Scientist: The target is a DUF397 domain-containing protein from Pseudonocardiaceae: MTPADRLAWRTSTRSSNGENCVEVAPTADGAIIRHSKNPDHGTIAFSHPEWVAFVREARDDVMSANGVAAITRIGTDTLVKSLNTEVELRFDDGEWSAFRAGAAAGEFDFSSQLASA

The starting antibody Fv, numbered sequentially along each chain, is: VH: DVQLQESGPSLVKPSQTLSLTCSVTGDSITSGSWSWIRKFPGNRLEYMGYVFYDGSTYYNPSLKSRISITRDTSKNQYYLDLNSVTTEDTATYYCANSRLSYWGQGTLVTVSA VL: DIVLTQSPATLSVTPGNSVSLSCRASQSVGILLHWYQQKSHESPRLLIKYANQLVSGIPSRFSGSGSGTDFTLSINSVETEDFGMYFCQQDIIHPYTFGGGTKLEIK

Folding the sequences together gives this model.
């Protein structure tokens, strides 16, 4: 059983097809991201501050400085690359545009998760 | 560790198709993404393209109508086909993983009449 | 395509001295700039990833610095095994591109 199996995965409300999209889930310390169609090819995990930065970078189409993942381009697709692992997530323009639109609408502004004390 | 090994002909005539094989050991090719790179005489390196772990591809636009990258997961191999070659395609060809941290030893392919 | 310009093209050095190799990008690549060494008859070898992270197994005399458009590879106290070609490479935008290389040679 993996941590990913117990998470509340969600997509942007602007996704035209929930099966082919950017999926995100809140975690105890932040958030994780994956491609819905390739769940076995890894996830990228962020602390809360790192996630806030990543979402802003995606929303505003600015250089990645969150320290965890780089938003890069491949043709018309987006390749989100982990800086700390070998994980790479390739999203087509429709998938990434839906994620960006959701970010702009605040859909991924997760509340603090249960903080460890 | 992942190991990559190129194989194929060392001499190809102009207008023919250059076909190379990369054999991958130490990992399944469906668990990663795999690239072709070439180095021209004069030390210029060119990224040619890759096949992603889901089978989708990317090709350098400079080559897009001539290049094809395919794979055979049962043999744990992936392939480069470059059509309609000219002498300007003479280079050392490398296979590598997507992060370009593991490279094959390289194979020189000469295109000559 | 992002053009990476390396200078100098050739750098002659006496072993024991330190050197710096330059790579300049035609547009910002953030920290997605990597350094490779290639010796005669060998494949490229990754030395530095993400501008300044030393790859495991690479001697600590190698270091990298910079971000955005201007990057430097430094070799402290060059050893005889360090002679060869050095390339920078960006992976922020496909196609990935490489610099033209700097040849490090014995003076």
């Amino acid at each position: 059983m993996t941590p990913a199996d117990r998470l509340a995965w969600r997509t942007s409300t602007r996704s035209s097809n929930g099966e082919n999209c950017v999926e995100v889930a809140p975690t105890a310390d932040g958030a994780i991201i994956r491609h819905s169609k390739n769940p076995d090819h890894g996830t990228i995990a962020f602390s809360h501050p790192e996630w806030v930065a990543f979402v802003r970078e995606a929303r505003d189409d600015v250089m990645s400085a969150n320290g965890v993942a780089a938003i890069t381009r491949i043709g018309t697709d987006t390749l989100v690359k982990s800086l700390n692992t070998e994980v790479e997530l390739r999203f087509d323009d429709g998938e990434w545009s839906a994620f960006r639109a959701g970010a702009a609408a605040g859909e991924f502004d997760f509340s603090s998760q249960l903080a460890s004390a | 560790d992942v190991q990559l090994q190129e194989s194929g002909p060392s001499l190809v005539k102009p207008s023919q198709t250059l076909s190379l094989t990369c054999s991958v050991t130490g990992d399944s090719i469906t668990s990663g993404s795999w690239s072709w790179i070439r180095k021209f005489p004069g030390n210029r390196l060119e990224y040619m393209g890759y096949v992603f772990y889901d089978g989708s591809t990317y090709y350098n636009p400079s080559l897009k109508s001539r290049i094809s990258i395919t794979r055979d997961t049962s043999k744990n191999q992936y392939y480069l086909d470059l059509n309609s070659v000219t002498t300007e395609d003479t280079a050392t060809y490398y296979c590598a993983n997507s992060r370009l941290s593991y490279w094959g030893q390289g194979t020189l392919v000469t295109v000559s009449a | 395509d992002i053009v990476l310009t390396q200078s100098p093209a050739t750098l002659s050095v006496t072993p024991g001295n330190s050197v710096s190799l330059s790579c300049r990008a035609s547009q910002s690549v953030g920290i997605l700039l990597h350094w490779y060494q290639q010796k005669s008859h060998e494949s490229p070898r990754l030395l530095i990833k993400y501008a300044n992270q030393l790859v495991s197994g690479i001697p600590s005399r190698f270091s990298g610095s910079g971000s955005g458009t201007d990057f430097t590879l430094s070799i402290n106290s060059v050893e005889t095994e360090d002679f060869g070609m050095y390339f920078c490479q960006q992976d922020i935008i496909h196609p990935y591109t490489f610099g033209g290389g700097t040849k490090l040679e014995i003076k």

Colleague: Everything said here about structures and binding comes from computational predictions, not measurements.

Scientist: What happens with VH Tyr53→Phe, VH Ser98→Gly and VL His94→Asn together?

Colleague: The modelled interface deteriorates sharply, leaving no reliable binding arrangement. In the parent sequence, VH Tyr53 rests against target Asn38 and His41, VH Ser98 hydrogen-bonds to target Glu88, and VL His94 meets target Arg73 and Ile74. Any of the mutations could be responsible.

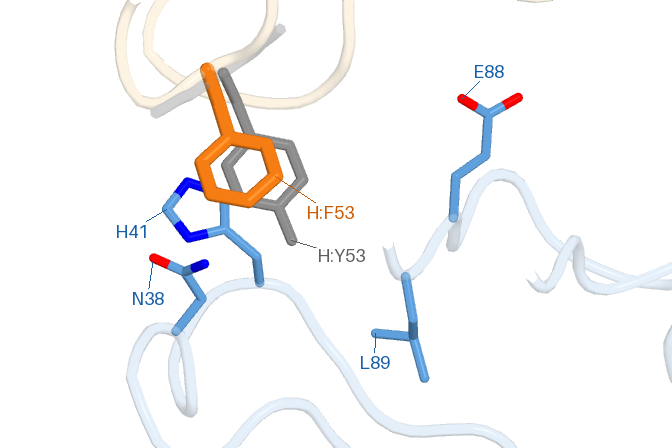
VH Tyr53→Phe is overlaid on the parent pose near target His41 and Glu88, with the old side chain gray, the new one orange and target residues blue. These views use one predicted model apiece and draw its polar contacts as dashes; only those that persist from model to model count as bonds in the text.

Scientist: And VH Arg99→Tyr with VL Ile93→Leu and VL His94→Asn?

Colleague: Predicted affinity decreases greatly, and the complex cannot be placed with confidence. VH Arg99, in CDR-H3, normally forms a salt bridge with target Glu88 and hydrogen-bonds to the target backbone at Ser82, Thr85 and Val87. Tyrosine cannot reproduce that network, though the VL mutations beside target Arg73 may also contribute.

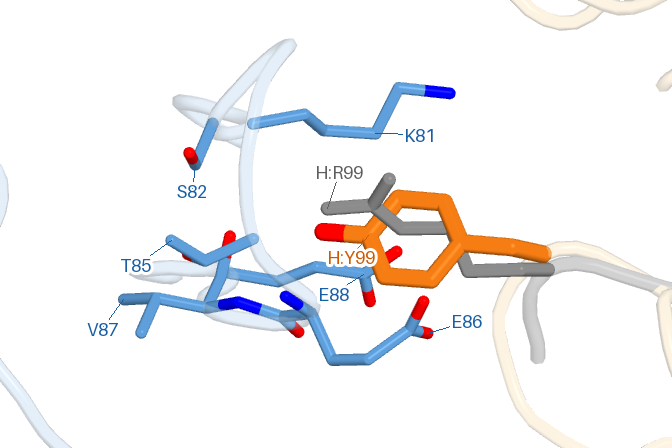
VH Arg99→Tyr is overlaid on the parent pose beside target Ser82, Thr85 and Glu88.

Scientist: What about VL Leu32→Trp alone, in CDR-L1?

Colleague: The modelled interface deteriorates badly, with no dependable pose. The leucine sits against Ala70 on a target strand, and I infer that tryptophan is too bulky there.

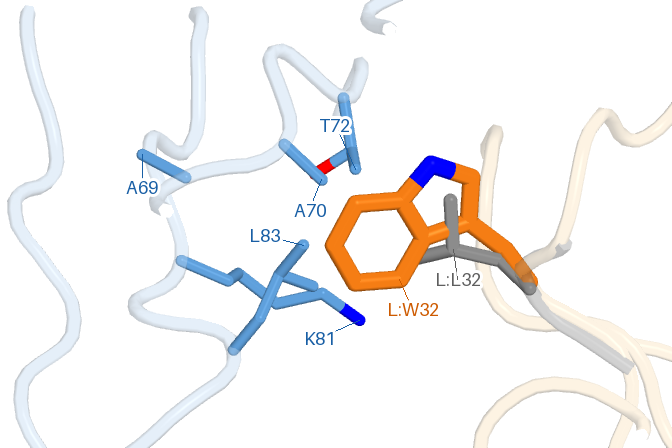
VL Leu32→Trp is overlaid on the parent pose near target Ala70.

Scientist: How does VH Asp54→Tyr, in CDR-H2, fare?

Colleague: Predicted affinity increases, and this mutant becomes the parent sequence. Aspartate only grazes target Asn38, whereas tyrosine lies against His41 in a target helix, plausibly because its ring offers a broader surface. VH Tyr53 gains a hydrogen bond to the His41 backbone and contact with target Val87, while VH Tyr50 trades target Ile74 for a bond to Glu88. The VH Thr30 bond to His41 and the VH Phe52 contact with target Arg90 are lost.

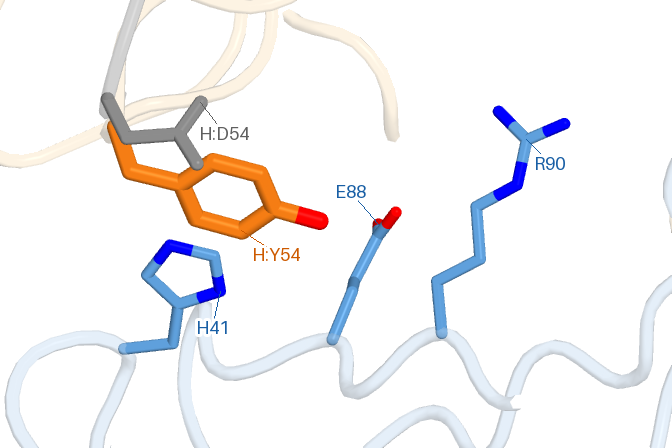
VH Asp54→Tyr is shown near target His41, Glu88 and Arg90, with the old binder overlaid on the new pose.

Scientist: What does VH Gly32→Asn do in CDR-H1?

Colleague: The modelled interface deteriorates. Like glycine, asparagine only brushes Glu86 in a target loop. Some contacts shift, with VH Tyr50 losing its bond to target Glu88 and VH Tyr53 leaving Val87. The added side chain seems to disturb its surroundings without finding a partner.

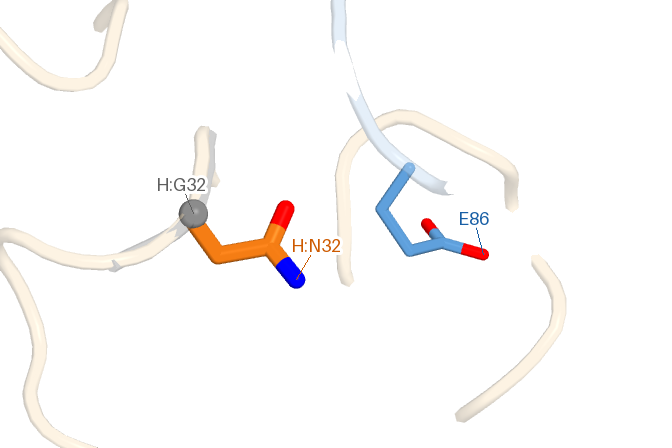
VH Gly32→Asn is shown beside target Glu86, with the old binder overlaid on the new pose.

Scientist: And VH Arg99→Leu by itself?

Colleague: Predicted affinity decreases. The salt bridge to target Glu88 and the bonds to the Ser82 and Thr85 backbone disappear, leaving a faint contact with Glu86. This site appears to need arginine's charge and hydrogen-bond donors, which leucine lacks.

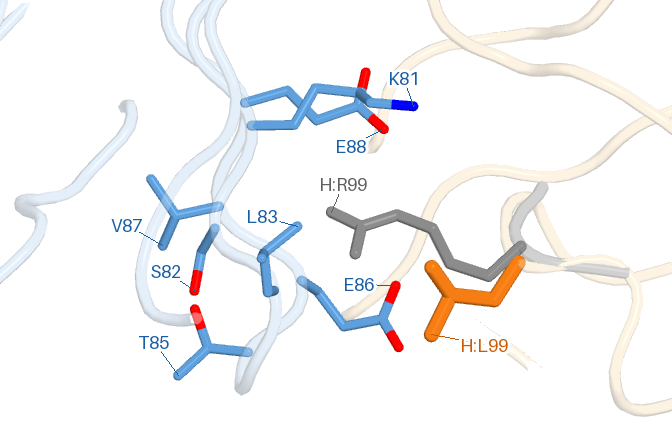
VH Arg99→Leu is shown among target Ser82, Thr85, Glu86 and Glu88.

Scientist: What comes of VH Ser98→Tyr, VL Asp91→Ala and VL Tyr96→Asp?

Colleague: Together they make the modelled interface deteriorate. VH Tyr98 reaches target Lys81 and Glu88, where serine made little contact. But VL Ala91 loses aspartate's salt bridge and backbone hydrogen bond to Lys81, and VL Asp96 loses tyrosine's bond to it. Stripping that lysine of polar partners may outweigh the new contact.

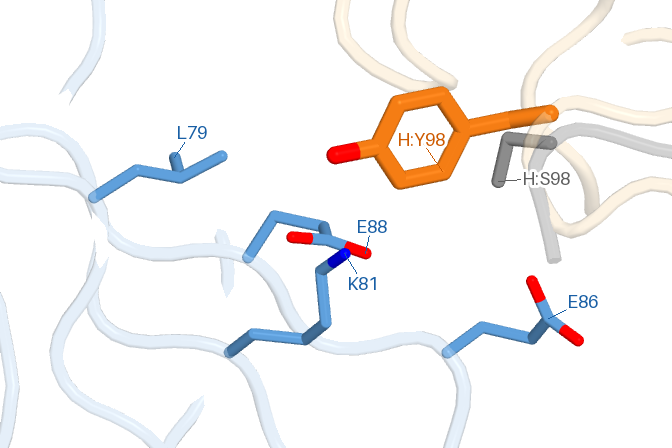
VH Ser98→Tyr is shown near target Lys81 and Glu88.

Scientist: How about VH Tyr53→Asn, VL Tyr50→Ile and VL Ile92→Arg?

Colleague: There is a large decrease in predicted affinity, and no trustworthy pose. The mutations remove the VH ring lying against target His41 and Val87 and the VL ring against Leu83. They also put a positive charge where the VL backbone bonds to target Arg73. I cannot separate their effects.

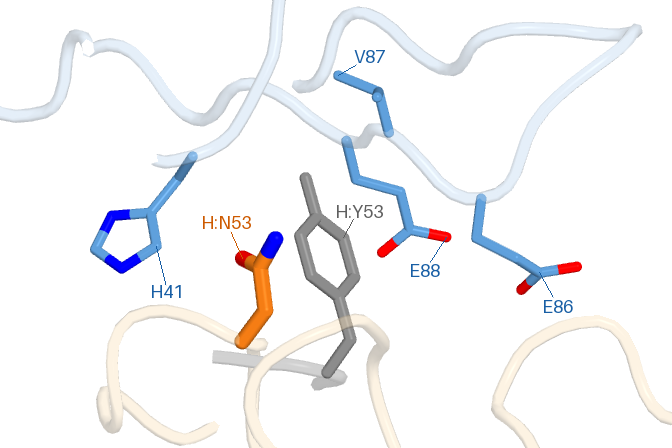
VH Tyr53→Asn is shown near target His41, Val87 and Glu88.

Scientist: Suppose we combine VH Phe52→Leu, VH Tyr53→Arg and VL Ile92→Tyr?

Colleague: The modelled interface deteriorates. VH Leu52 keeps target Glu88 but loses the hydrophobic Ile74 and Leu79. VH Arg53 bonds to the target Asp40 backbone, replacing tyrosine's bonds to the His41 and Glu88 backbone. VL Tyr92 meets target Met63 and Thr72, but VL positions 92 and 94 lose their backbone pairing with Arg73. New bonds to target Glu86 apparently fail to compensate.

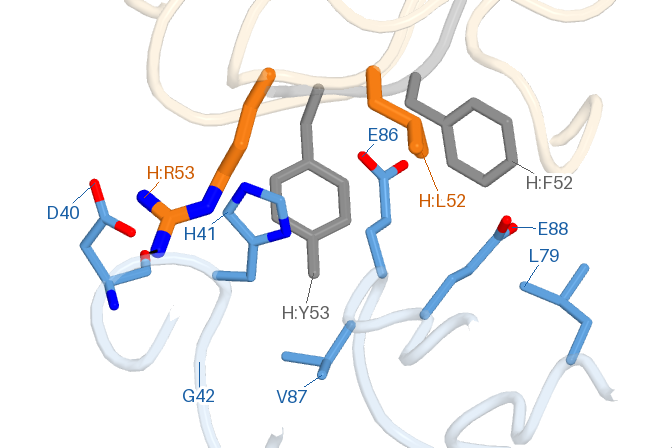
VH Tyr53→Arg and VH Phe52→Leu are shown near target Asp40, His41, Leu79 and Glu88.

Scientist: And VH Phe52→Pro alone?

Colleague: Predicted affinity decreases. Phenylalanine spans target Ile74, Leu79 and Glu88, while proline makes no lasting contact, despite new bonds from its neighbours to target Arg90. The ring probably matters for covering that largely hydrophobic strand surface, and proline may also reshape the loop.

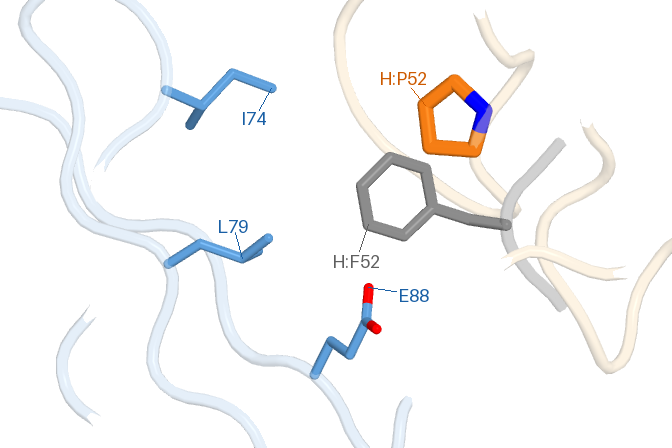
VH Phe52→Pro is shown facing target Ile74, Leu79 and Glu88.

Scientist: What about VH Tyr54→Phe, VH Tyr58→Pro and VL Ile31→Leu?

Colleague: The modelled interface deteriorates severely, and the binding arrangement becomes uncertain. The original residues touch target His41, Ile74 and Met63, respectively. Proline is the most drastic change, removing a ring and a backbone hydrogen-bond donor, but this mutant does not isolate it.

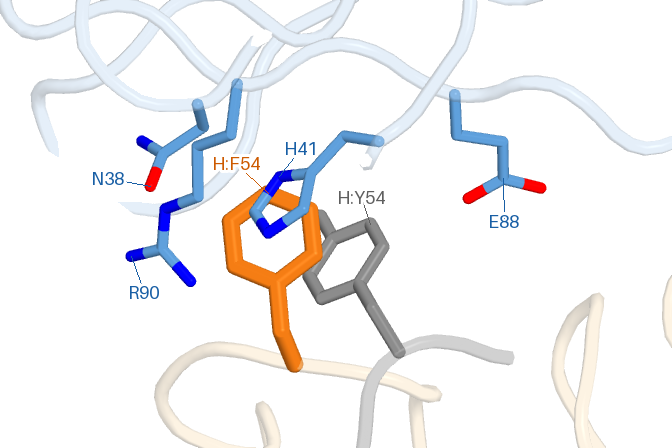
VH Tyr54→Phe is overlaid on the parent pose near target His41 and Glu88.

Scientist: What does VH Tyr54→Lys do?

Colleague: Predicted affinity decreases steeply, with no convincing pose. Lysine removes the ring against target His41, but aspartate also lacked a ring and still gave a pose. Positive charge near target Arg90 may be an additional problem.

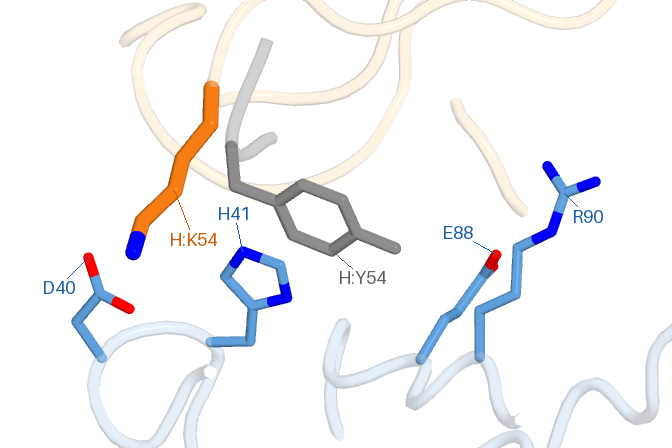
VH Tyr54→Lys is overlaid on the parent pose near target His41 and Arg90.

Scientist: And VH Gly32→Lys?

Colleague: The modelled interface improves, so this mutation joins the parent sequence. Lysine settles against target Glu86, which glycine and asparagine scarcely reach. Its length and positive charge plausibly suit that acidic residue, although no salt bridge appears. VL His94 also gains a further hydrogen bond to the target Arg73 backbone.

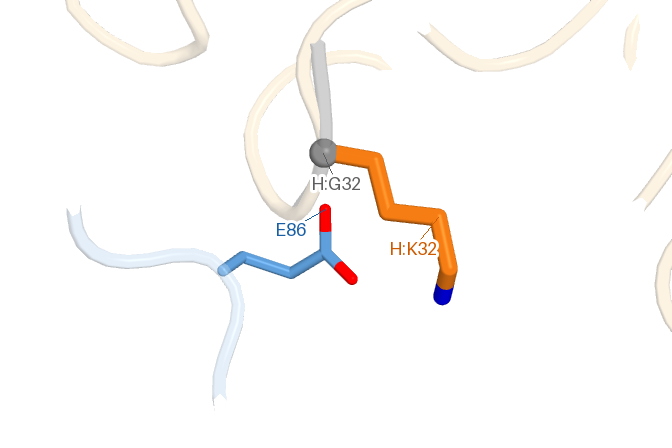
VH Gly32→Lys is shown beside target Glu86.

Scientist: How do VH Tyr53→Ile, VL Leu32→Ala and VL Tyr50→Phe fare?

Colleague: Predicted affinity decreases markedly, and no pose is credible. Isoleucine lacks the ring and hydroxyl of VH Tyr53, which engages target His41, Val87 and Glu88. Alanine offers less surface to target Ala70, and phenylalanine removes a hydroxyl near Leu83. The individual costs are unknown.

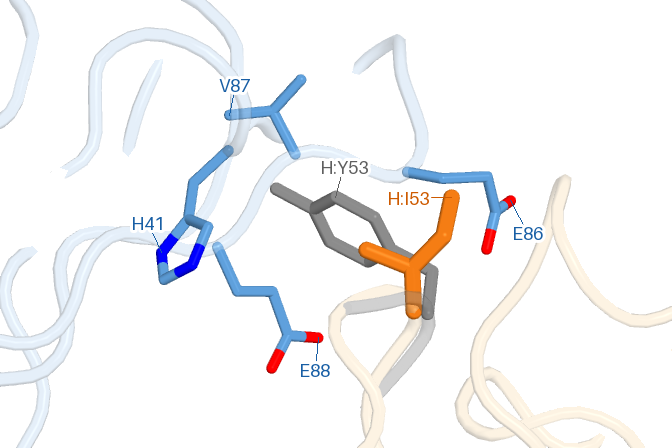
VH Tyr53→Ile is overlaid on the parent pose near target His41, Val87 and Glu88.

Scientist: What about VL His94→Leu, in CDR-L3?

Colleague: The modelled interface deteriorates greatly. Leucine keeps the backbone pairing with target Arg73 and the contact with Ile74, but loses histidine's side-chain bond to the Arg73 backbone. That suggests a polar ring suits this spot, though the contacts do not fully explain so large a drop.

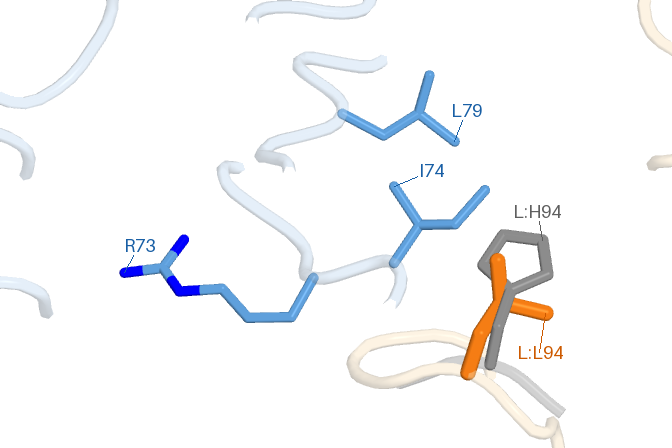
VL His94→Leu is shown beside target Arg73, Ile74 and Leu79.

Scientist: And VH Lys32→Arg with VL Asp91→Thr and VL Ile92→Asn?

Colleague: Predicted affinity increases, and all three are kept. VH Arg32 adds a salt bridge with target Glu86. VL Thr91 gives up the salt bridge to target Lys81 but retains the backbone hydrogen bond. VL Asn92 loses contact with target Thr72 while preserving the backbone pairing with Arg73. The new salt bridge is a plausible contributor, but no mutation can take sole credit.

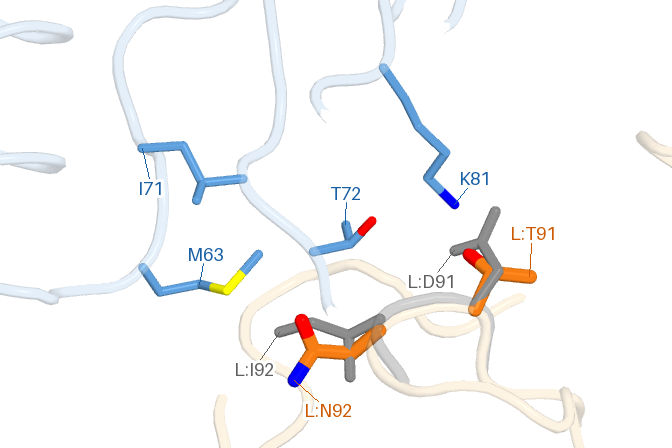
VL Ile92→Asn and VL Asp91→Thr are shown near target Thr72 and Lys81.

Scientist: Which design is best overall?

Colleague: That last mutant, whose modelled interface is confident and much improved over the start. It carries VH Gly32→Arg, VH Asp54→Tyr, VL Asp91→Thr and VL Ile92→Asn: VH: DVQLQESGPSLVKPSQTLSLTCSVTGDSITSRSWSWIRKFPGNRLEYMGYVFYYGSTYYNPSLKSRISITRDTSKNQYYLDLNSVTTEDTATYYCANSRLSYWGQGTLVTVSA VL: DIVLTQSPATLSVTPGNSVSLSCRASQSVGILLHWYQQKSHESPRLLIKYANQLVSGIPSRFSGSGSGTDFTLSINSVETEDFGMYFCQQTNIHPYTFGGGTKLEIK

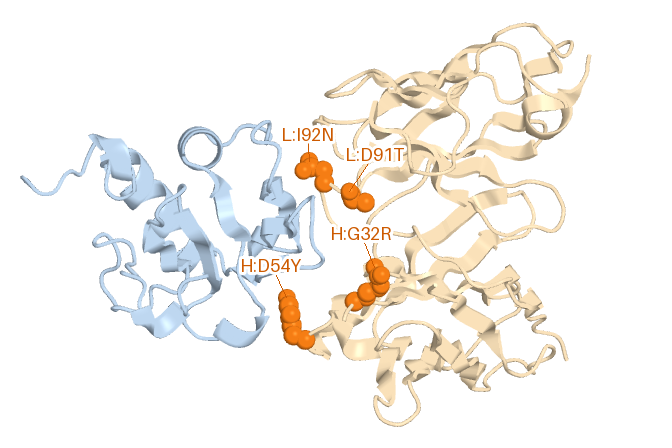
The final complex shows the target in pale blue, the binder in pale orange and side chains that differ from the start as orange spheres.

Scientist: So what does this target want from a binder?

Colleague: The predictions favor long, positive side chains facing its acidic residues: VH Arg99 at Glu88 and the nearby backbone, and arginine or lysine at VH 32 for Glu86. They favor aromatic rings in CDR-H2, with VH Phe52 on target Leu79, VH Tyr53 and Tyr54 around His41, and VH Tyr58 on Ile74, although the evidence for positions 53 and 58 comes from combined mutations.

In VL, they favor keeping His94, the backbone pairing with target Arg73, and hydrogen bonds from positions 91 and 96 to Lys81, where a salt bridge seems dispensable. VL Leu32 and Tyr50 supply contact with target Ala70 and Leu83. The changes to avoid, by these predictions, are tryptophan at VL 32, leucine at VL 94 or VH 99, asparagine at VH 32, proline at VH 52 and lysine at VH 54.